A nanobody against a DUF1694 domain-containing protein

The target is a DUF1694 domain-containing protein from Eubacteriales.

Target sequence: MSGSPELKRDEKSNYLGEFRERIIRILSKKQVAQSFIYPEIIEALNHKQSSRMLINGELRDQLTDKYIALARQIAKPYTVINDPGLKGETGLVVVSDQAVDIDDIEVKTRESE

Starting nanobody sequence: QVQLVETGGGSVQAGDSLTLSCAASERISGLFELGWYRQVPGKEREPVAALQVRDGTTNYADSVEGRFTISRDNAKNTMYLRMSSLKPEDTAVYYCAAILIGSDRRAYAYWGQGTQVTVSS

Structure prediction before any mutation:
């Protein structure tokens, strides 16, 4: 792990306070607000290195309850992050306790060529 | 390992009603979430309706709220999407979906093969 503390702080603000190299999968606030559970989050929570799920506390309970219920039923720890210093549009992350260095962490919202 | 099979798709005129059915190979009362999605060619699959099995809570996409109803019949092991006041923009392939929490305490998502709904003006 390298970089200045200031660079690490900026990076973590986009991932609900977690290091980028530990992120398995991420959803935006708009994606969390959808009426269904993204299958990619199911895959991430099943990942052998996943340790917990972080949820942006800015989202209303009606929007996050489905992910919290899922985490509880599969016995995955979760944390609701209430930090006004966070930036960006991240609504949910699935993280590891260790570096996993996954490149493709975003869920695609349109077909790519 | 849940197999889902949609039936009930077809061609109708704007304003008509249509009910889709989805038969499941596992007891739907034991699933975590039931849902319907739709896809127009060249676009991403979008959610239409979801039902949380634990408490019966239903959610709908804004574009179908008030017109579509998700429901289930546990005895027939079937979920439904009742669509009323259909519009040409509802034309899509409709998929049923389910989330299962396995005995290994892992979550699994399953999808049907899809059924075409075409709404003519």
């Amino acid at each position: 792990m390298s970089g200045s503390p200031e660079l690490k702080r900026d990076e973590k603000s986009n991932y609900l306070g977690e290091f980028r190299e530990r992120i398995i999968r991420i959803l935006s606030k708009k994606q969390v607000a959808q009426s269904f559970i993204y299958p990619e989050i199911i895959e991430a929570l099943n990942h052998k290195q996943s340790s917990r799920m972080l949820i942006n506390g800015e989202l209303r309970d009606q929007l996050t309850d489905k992910y919290i219920a899922l985490a509880r039923q599969i016995a995955k720890p979760y944390t609701v992050i209430n930090d006004p210093g966070l930036k960006g549009e991240t609504g949910l992350v699935v993280v590891s306790d260790q570096a996993v260095d996954i490149d493709d962490i975003e869920v695609k919202t349109r077909e790519s060529e | 390992q849940v197999q889902l099979v949609e039936t009930g798709g077809g061609s109708v005129q704007a304003g008509d009603s249509l009910t889709l059915s989805c038969a499941a190979s596992e007891r739907i009362s034991g699933l975590f979430e039931l849902g319907w999605y739709r896809q127009v060619p060249g676009k991403e699959r979008e959610p239409v309706a979801a039902l949380q099995v634990r408490d019966g809570t239903t959610n709908y996409a804004d574009s179908v709220e008030g017109r579509f109803t998700i429901s289930r019949d546990n005895a027939k092991n079937t979920m439904y999407l009742r669509m009323s006041s259909l519009k040409p923009e509802d034309t899509a392939v409709y998929y049923c979906a389910a989330i299962l929490i396995g005995s290994d305490r892992r979550a699994y998502a399953y999808w049907g093969q899809g059924t075409q709904v075409t709404v003519s003006s």

Every statement about binding is a prediction drawn from a modelled interface, so structures and outcomes alike are computed rather than measured.

The starting nanobody serves as the reference, the best design so far, on which each step is built and against which it is judged. The first edit is Y108A, in the binder's CDR3 loop, where Tyr108 only grazes the target's Ile42. Predicted affinity falls sharply. The variant cannot be placed reliably on the target. So light a contact hardly explains the loss, and the ring may instead help to hold the loop in shape.

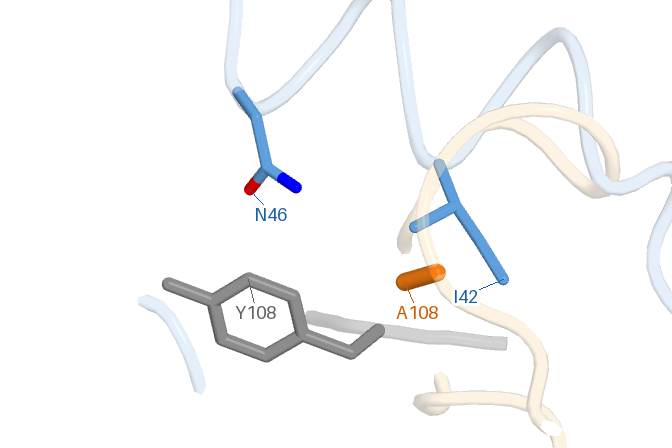
Y108A, overlaid on the reference pose, with the old side chain in gray, the new one in orange and target residues Ile42 and Asn46 in blue. The close-ups each come from a single predicted structure, whose polar contacts are dashed; the text counts only contacts that most of the models share.

R106E reverses a charge in CDR3, where Arg106 lies against the target's Asn46 and hydrogen-bonds to its backbone. Predicted affinity falls, and the model offers no dependable pose. Glutamate is shorter than arginine and cannot donate a hydrogen bond to a backbone carbonyl, which may account for the result.

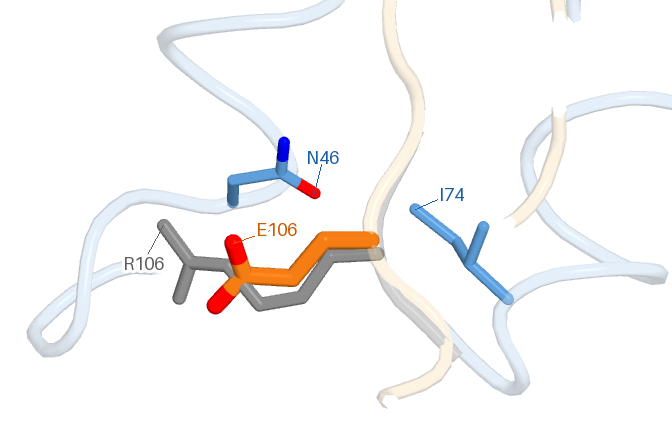
R106E beside target residues Asn46 and Ile74.

R106A cuts the same arginine back to a methyl group, removing the side chain that reaches the target's Asn46. Again predicted affinity falls, with the pose uncertain. Since a neutral replacement also does harm, the loss of arginine is a likelier common cause than the arrival of negative charge.

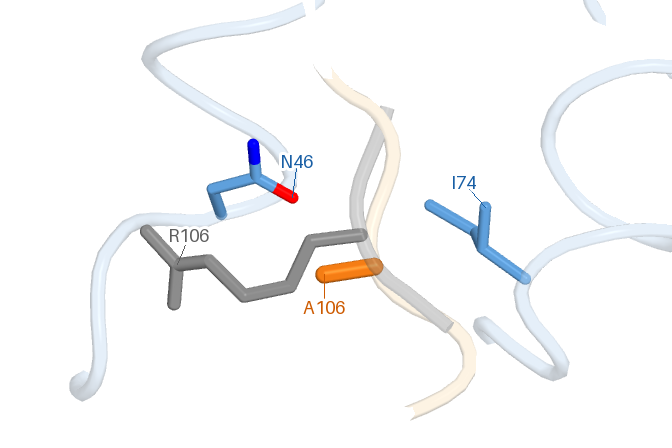
R106A with target residues Asn46 and Ile74.

R106N+A107L changes that arginine along with its neighbour Ala107, which rests on the target's Ile42 and hydrogen-bonds through its own backbone to the target's Asn46. The pair lowers predicted affinity. No new contacts can be trusted. Asparagine can donate a hydrogen bond but may lack the reach, although its effect cannot be separated here from that of leucine.

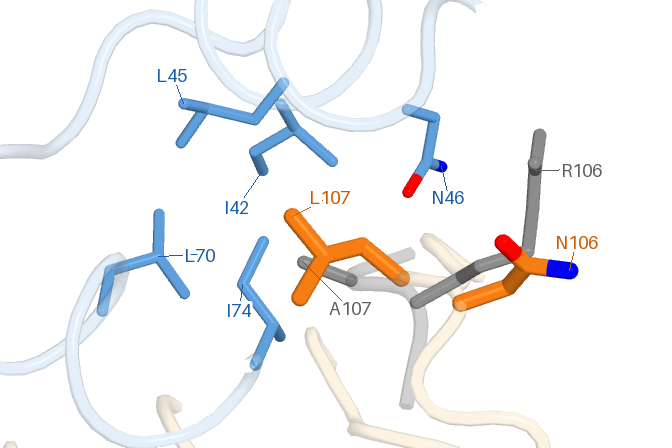
R106N+A107L among target residues Ile42, Leu45, Asn46, Leu70 and Ile74.

In R105W+A107I, two CDR3 positions take large hydrophobic side chains. Arg105 touches the target's Ile74 and hydrogen-bonds to the backbone of its Gln73, while Ala107 meets its Ile42 and Asn46. Predicted affinity falls, and the binding geometry is unresolved. Tryptophan may fail to reproduce the hydrogen bond, or the branched isoleucine may crowd the loop.

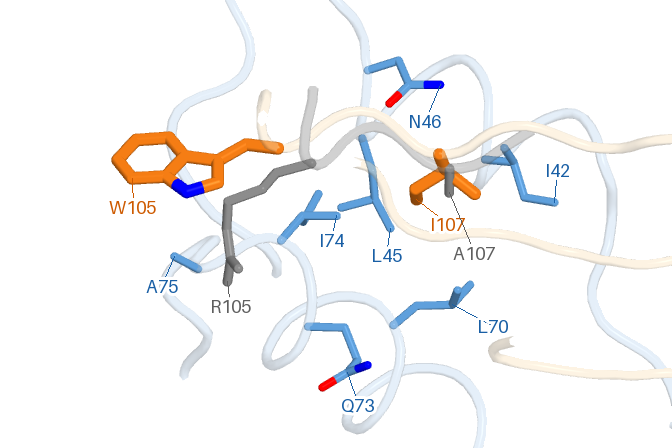
R105W+A107I with target residues including Ile42, Asn46, Gln73 and Ile74.

Q52M+A109G alters two glancing contacts, those of Gln52 in CDR2 with the target's Lys66 and of Ala109 in CDR3 with the target's Ile42. The result is a fall in predicted affinity. With no reliable pose the cause remains open, though methionine gives up a polar group and glycine could loosen CDR3.

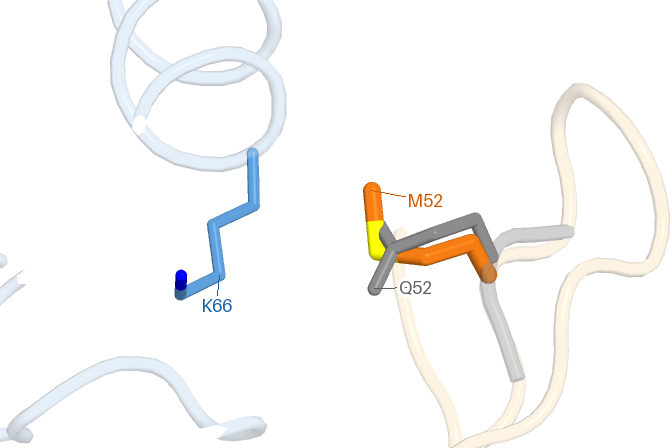
Q52M next to target residue Lys66.

The next step is E33F+I99W. Glu33 in CDR1 and Ile99 in CDR3 both lean on the target's Ile37, and Ile99 also reaches its Ile42. Predicted affinity falls. The model settles on no clear arrangement. Aromatic rings might seem suited to this hydrophobic surface, but there may be too little room for one or both.

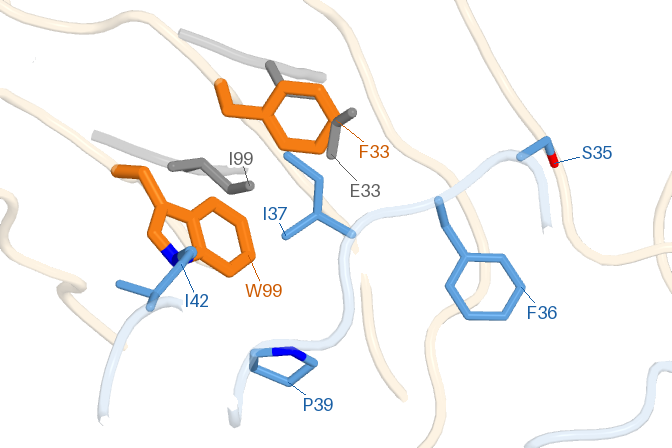
E33F+I99W facing target residues Ser35, Phe36, Ile37, Pro39 and Ile42.

E33F+A107N again replaces the glutamate beside the target's Ile37, and puts an amide in place of the methyl group on the target's Ile42. Here predicted affinity falls steeply, without a trustworthy pose. Burying a polar amide against hydrocarbon is a plausible cost, but the phenylalanine may contribute too.

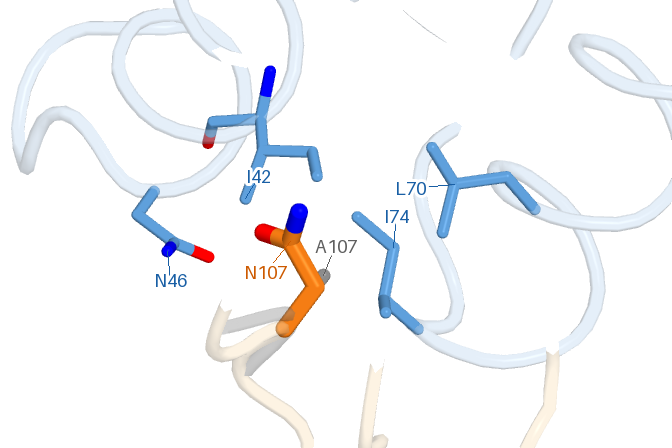
A107N, overlaid on the reference pose, with target residues Ile42, Asn46, Leu70 and Ile74.

A107S adds only a hydroxyl to the alanine that sits against the target's Ile42. The fall in predicted affinity is large, and the variant's position on the target is uncertain. This single edit suggests that the site is sensitive to polarity, perhaps because a hydroxyl must shed water there without finding a new partner.

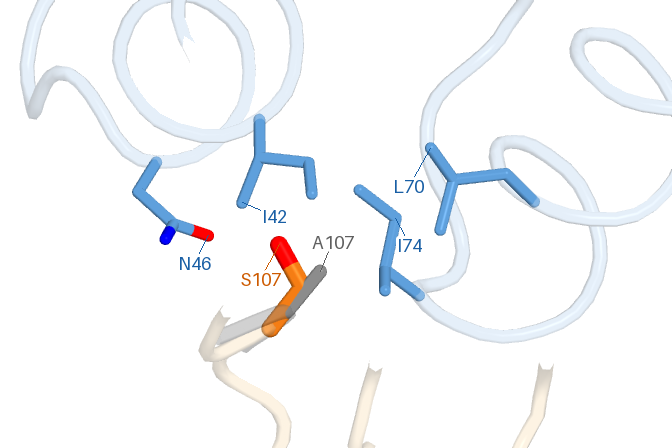
A107S, overlaid on the reference pose, near target residues Ile42, Asn46, Leu70 and Ile74.

I99M+R105I exchanges the isoleucine that spans the target's Ile37 and Ile42, and the arginine that engages its Gln73 and Ile74. Predicted affinity falls. No firm contacts emerge, but isoleucine cannot make arginine's side-chain hydrogen bond, and flexible methionine may fit less snugly than the branched residue it replaces.

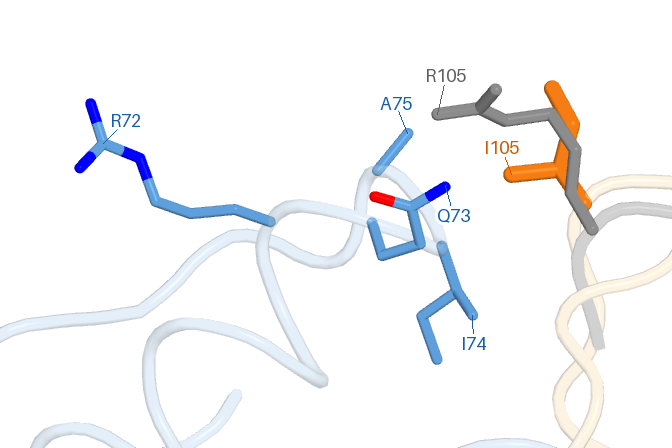
R105I alongside target residues Arg72, Gln73, Ile74 and Ala75.

D104G+A109F is also made on the starting nanobody. In CDR3, Asp104 has no lasting contact with the target, and Ala109 just brushes the target's Ile42. Predicted affinity rises sharply, and both edits enter the reference. Phe109 now lies against the target's Pro39 and Ile42. Elsewhere, the binder's Glu33 and Arg105 gain hydrogen bonds to the target backbone, at Ile37 and Arg72 respectively. The ring probably covers hydrophobic surface that alanine cannot reach, while glycine may let the loop settle differently. The gain belongs to the pair, since neither edit is made alone.

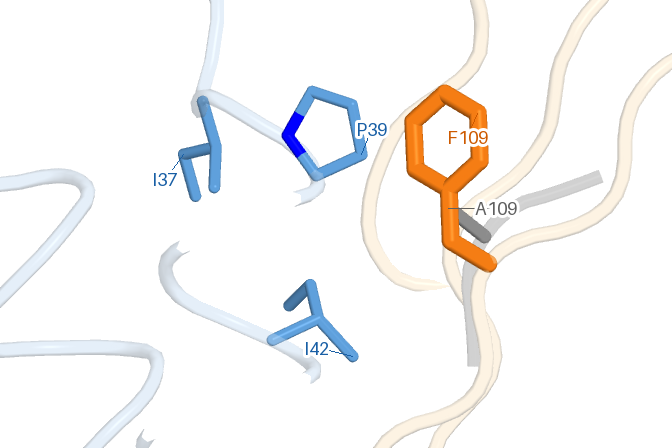
A109F with target residues Ile37, Pro39 and Ile42.

F109Y adds a hydroxyl to the ring resting on the target's Pro39 and Ile42. Against the new reference, predicted affinity falls sharply. Tyrosine keeps both partners, and the binder's Arg105 picks up the target's Ala75. However, the binder's Glu33 loses its hydrogen bond to the target's Ile37, and framework residue Pro47 parts from the target's Arg110. Accommodating the hydroxyl may shift the binder enough to disturb distant contacts.

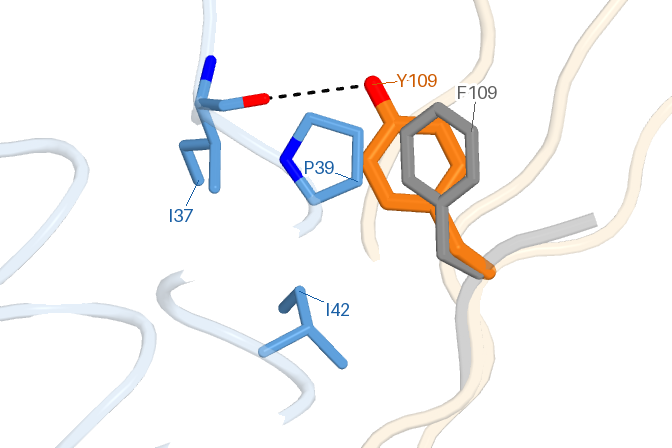
F109Y beside target residues Ile37, Pro39 and Ile42.

R54N+I101F shortens Arg54 in CDR2, which touches the target's Ala69, and enlarges Ile101 in CDR3, which touches its Gln73 and Ile74. A large fall in predicted affinity follows. Asn54 makes no stable contact, whereas Phe101 keeps the old partners and adds the target's Leu70, and Arg105 reaches the target's Ala75. Meanwhile the binder's Phe32 leaves the target's Gln73, framework Tyr37 leaves the target's Phe36, and the Glu33 hydrogen bond disappears. The larger ring may lever the binder away, or the missing arginine may leave it less well braced.

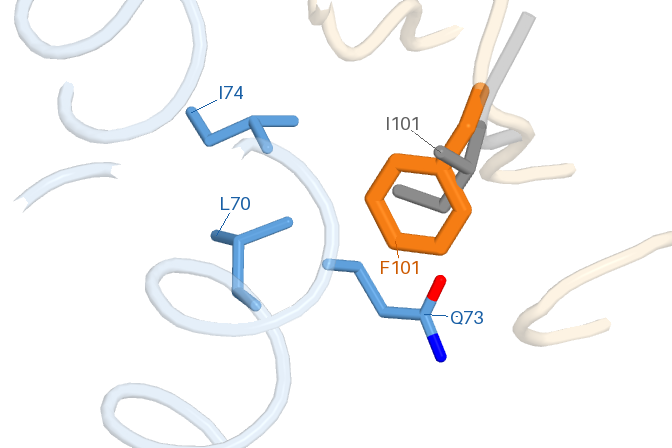
I101F against target residues Leu70, Gln73 and Ile74.

L34V+F109K trims Leu34, a CDR1 residue with no persistent target contact, and replaces the ring on the target's Pro39 and Ile42 with lysine. Predicted affinity falls far below that of the reference, and no reliable pose is found. A charge is probably ill suited to this nonpolar patch, though valine could also disturb the binder's own packing.

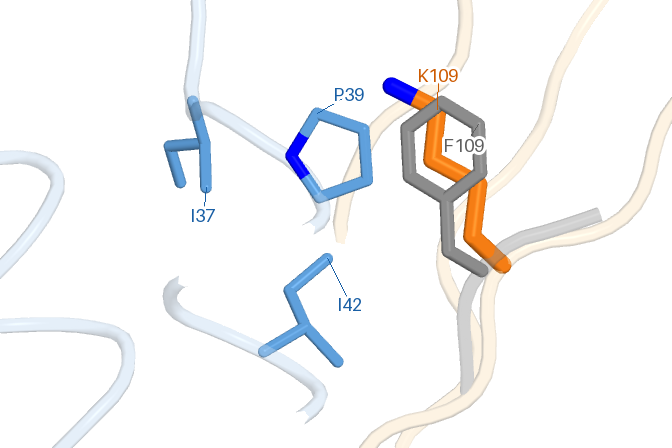
F109K near target residues Ile37, Pro39 and Ile42.

F32L+I99Y removes one aromatic ring and introduces another. Phe32 in CDR1 sits among the target's Ile37, Ala69, Leu70 and Gln73, and Ile99 bridges its Ile37 and Ile42. Predicted affinity falls steeply, leaving the pose in doubt. Although both positions meet the same target isoleucine, bulk at one apparently cannot stand in for bulk at the other.

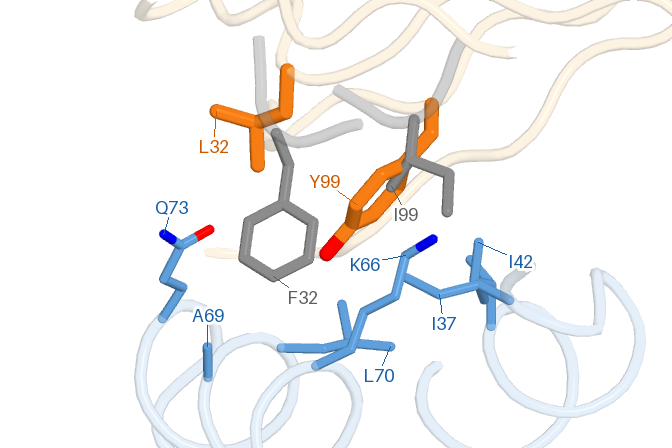
F32L+I99Y with target residues Ile37, Ile42, Lys66, Ala69, Leu70 and Gln73.

F32M+I99F changes the same two residues around the target's Ile37, using only nonpolar side chains. Predicted affinity again falls a long way, and the contacts cannot be assigned. With no hydroxyl involved, a mismatch of shape is the simpler explanation for both pairs.

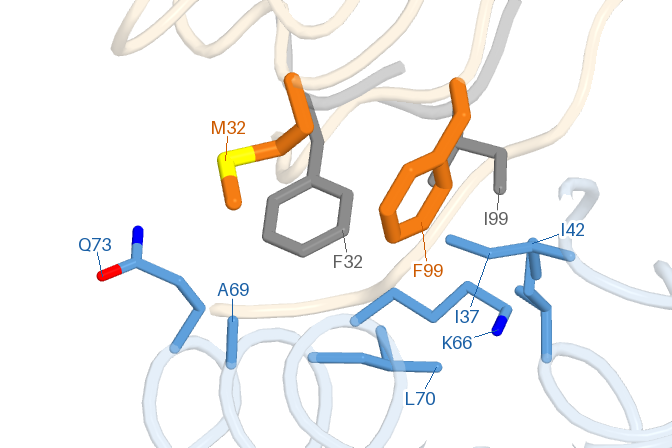
F32M+I99F among target residues Ile37, Ile42, Lys66, Ala69, Leu70 and Gln73.

A107L, now on its own, enlarges the alanine that meets the target's Ile42 and Asn46. Predicted affinity falls sharply. Leucine preserves those interactions and also reaches the target's Leu45, Leu70 and Ile74, while the binder's Arg105 comes against the target's Ala75. Yet hydrogen bonds to the target backbone are lost, from Glu33 to Ile37 and from Arg105 to Arg72 and Gln73. The leucine seems to act as a wedge, gaining local contact at the expense of the surrounding fit.

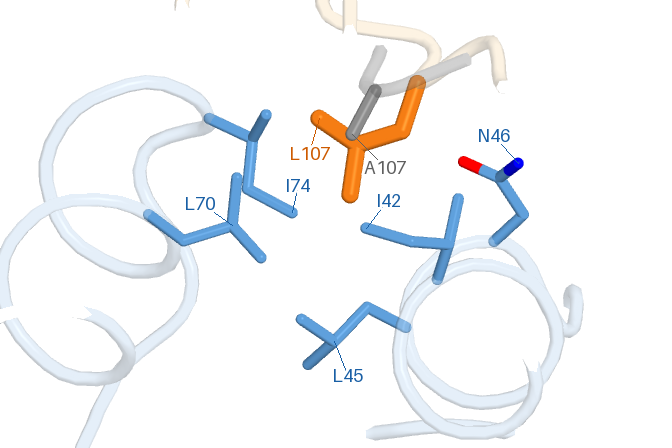
A107L amid target residues Ile42, Leu45, Asn46, Leu70 and Ile74.

L31A shortens Leu31 in CDR1, which has no consistent contact with the target. Predicted affinity rises, and the edit joins the reference. Ala31 also stays clear of the target, but the binder's Glu33 now touches the target's Phe36, while Ile101 loses the target's Ile74. Direct contacts do not explain the gain, which may come from a small adjustment of CDR1.

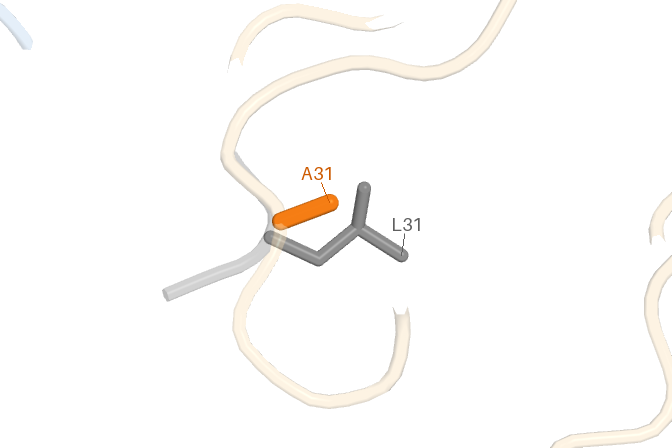
L31A, with no target residue near enough to be drawn.

F32L is made alone on this reference, in which Phe32 touches the target's Ile37, Ala69 and Leu70. Predicted affinity falls steeply. Leucine retains these partners and adds the target's Gln73, and the binder's Glu33 gains contact with the target's Ile37, so lost partners cannot be the reason. A broad, flat ring probably fills the space better than a branched chain.

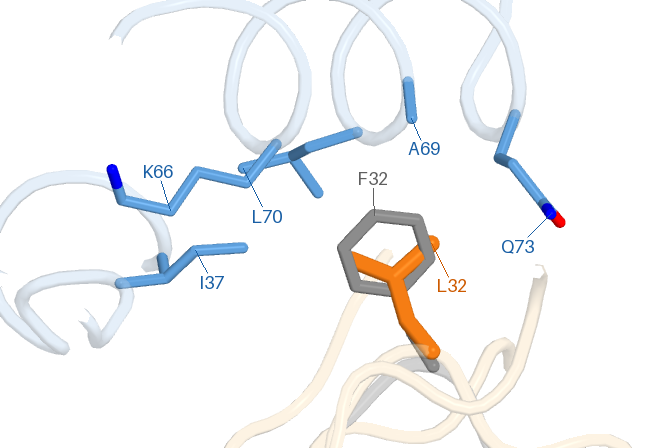
F32L with target residues Ile37, Lys66, Ala69, Leu70 and Gln73.

The best design overall carries L31A+D104G+A109F. Its predicted affinity is far above that of the starting nanobody, and its interface is modelled with confidence.

Final nanobody sequence: QVQLVETGGGSVQAGDSLTLSCAASERISGAFELGWYRQVPGKEREPVAALQVRDGTTNYADSVEGRFTISRDNAKNTMYLRMSSLKPEDTAVYYCAAILIGSGRRAYFYWGQGTQVTVSS

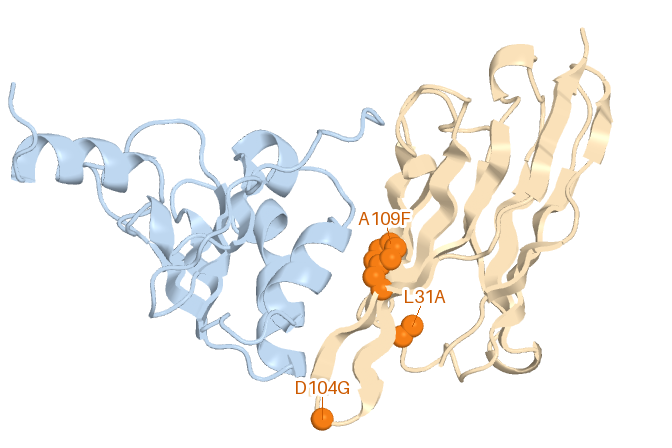
The whole final complex, with the target in pale blue, the binder in pale orange and the side chains that differ from the start as orange spheres.

The predictions favor a binder that closely fits the target's hydrophobic surface at Ile37, Pro39, Ile42, Ala69 and Leu70. Among the side chains tried, that means phenylalanine at binder positions 32 and 109, alanine at 107 and isoleucine at 99, although position 99 is only changed in paired edits. Around this core, the binder's Glu33 and Arg106 hydrogen-bond to the target backbone at Ile37 and Asn46, and its Arg54 and Arg105 rest on the target's Ala69 and Ile74. The framework extends the modelled interface, with Tyr37 and Pro47 on the target's Phe36 and Glu44 in a salt bridge with its Lys108, though no edit tests these.

Where direct contact is slight or absent, the predictions favor keeping the binder's Tyr108, with alanine at 31 and, alongside Phe109, glycine at 104. They disfavor polarity or bulk at 107, a hydroxyl or charge at 109, and loss of the ring at 32 or the arginine at 106. They also weigh against added hydrophobic contact that comes at the price of hydrogen bonds to the target backbone.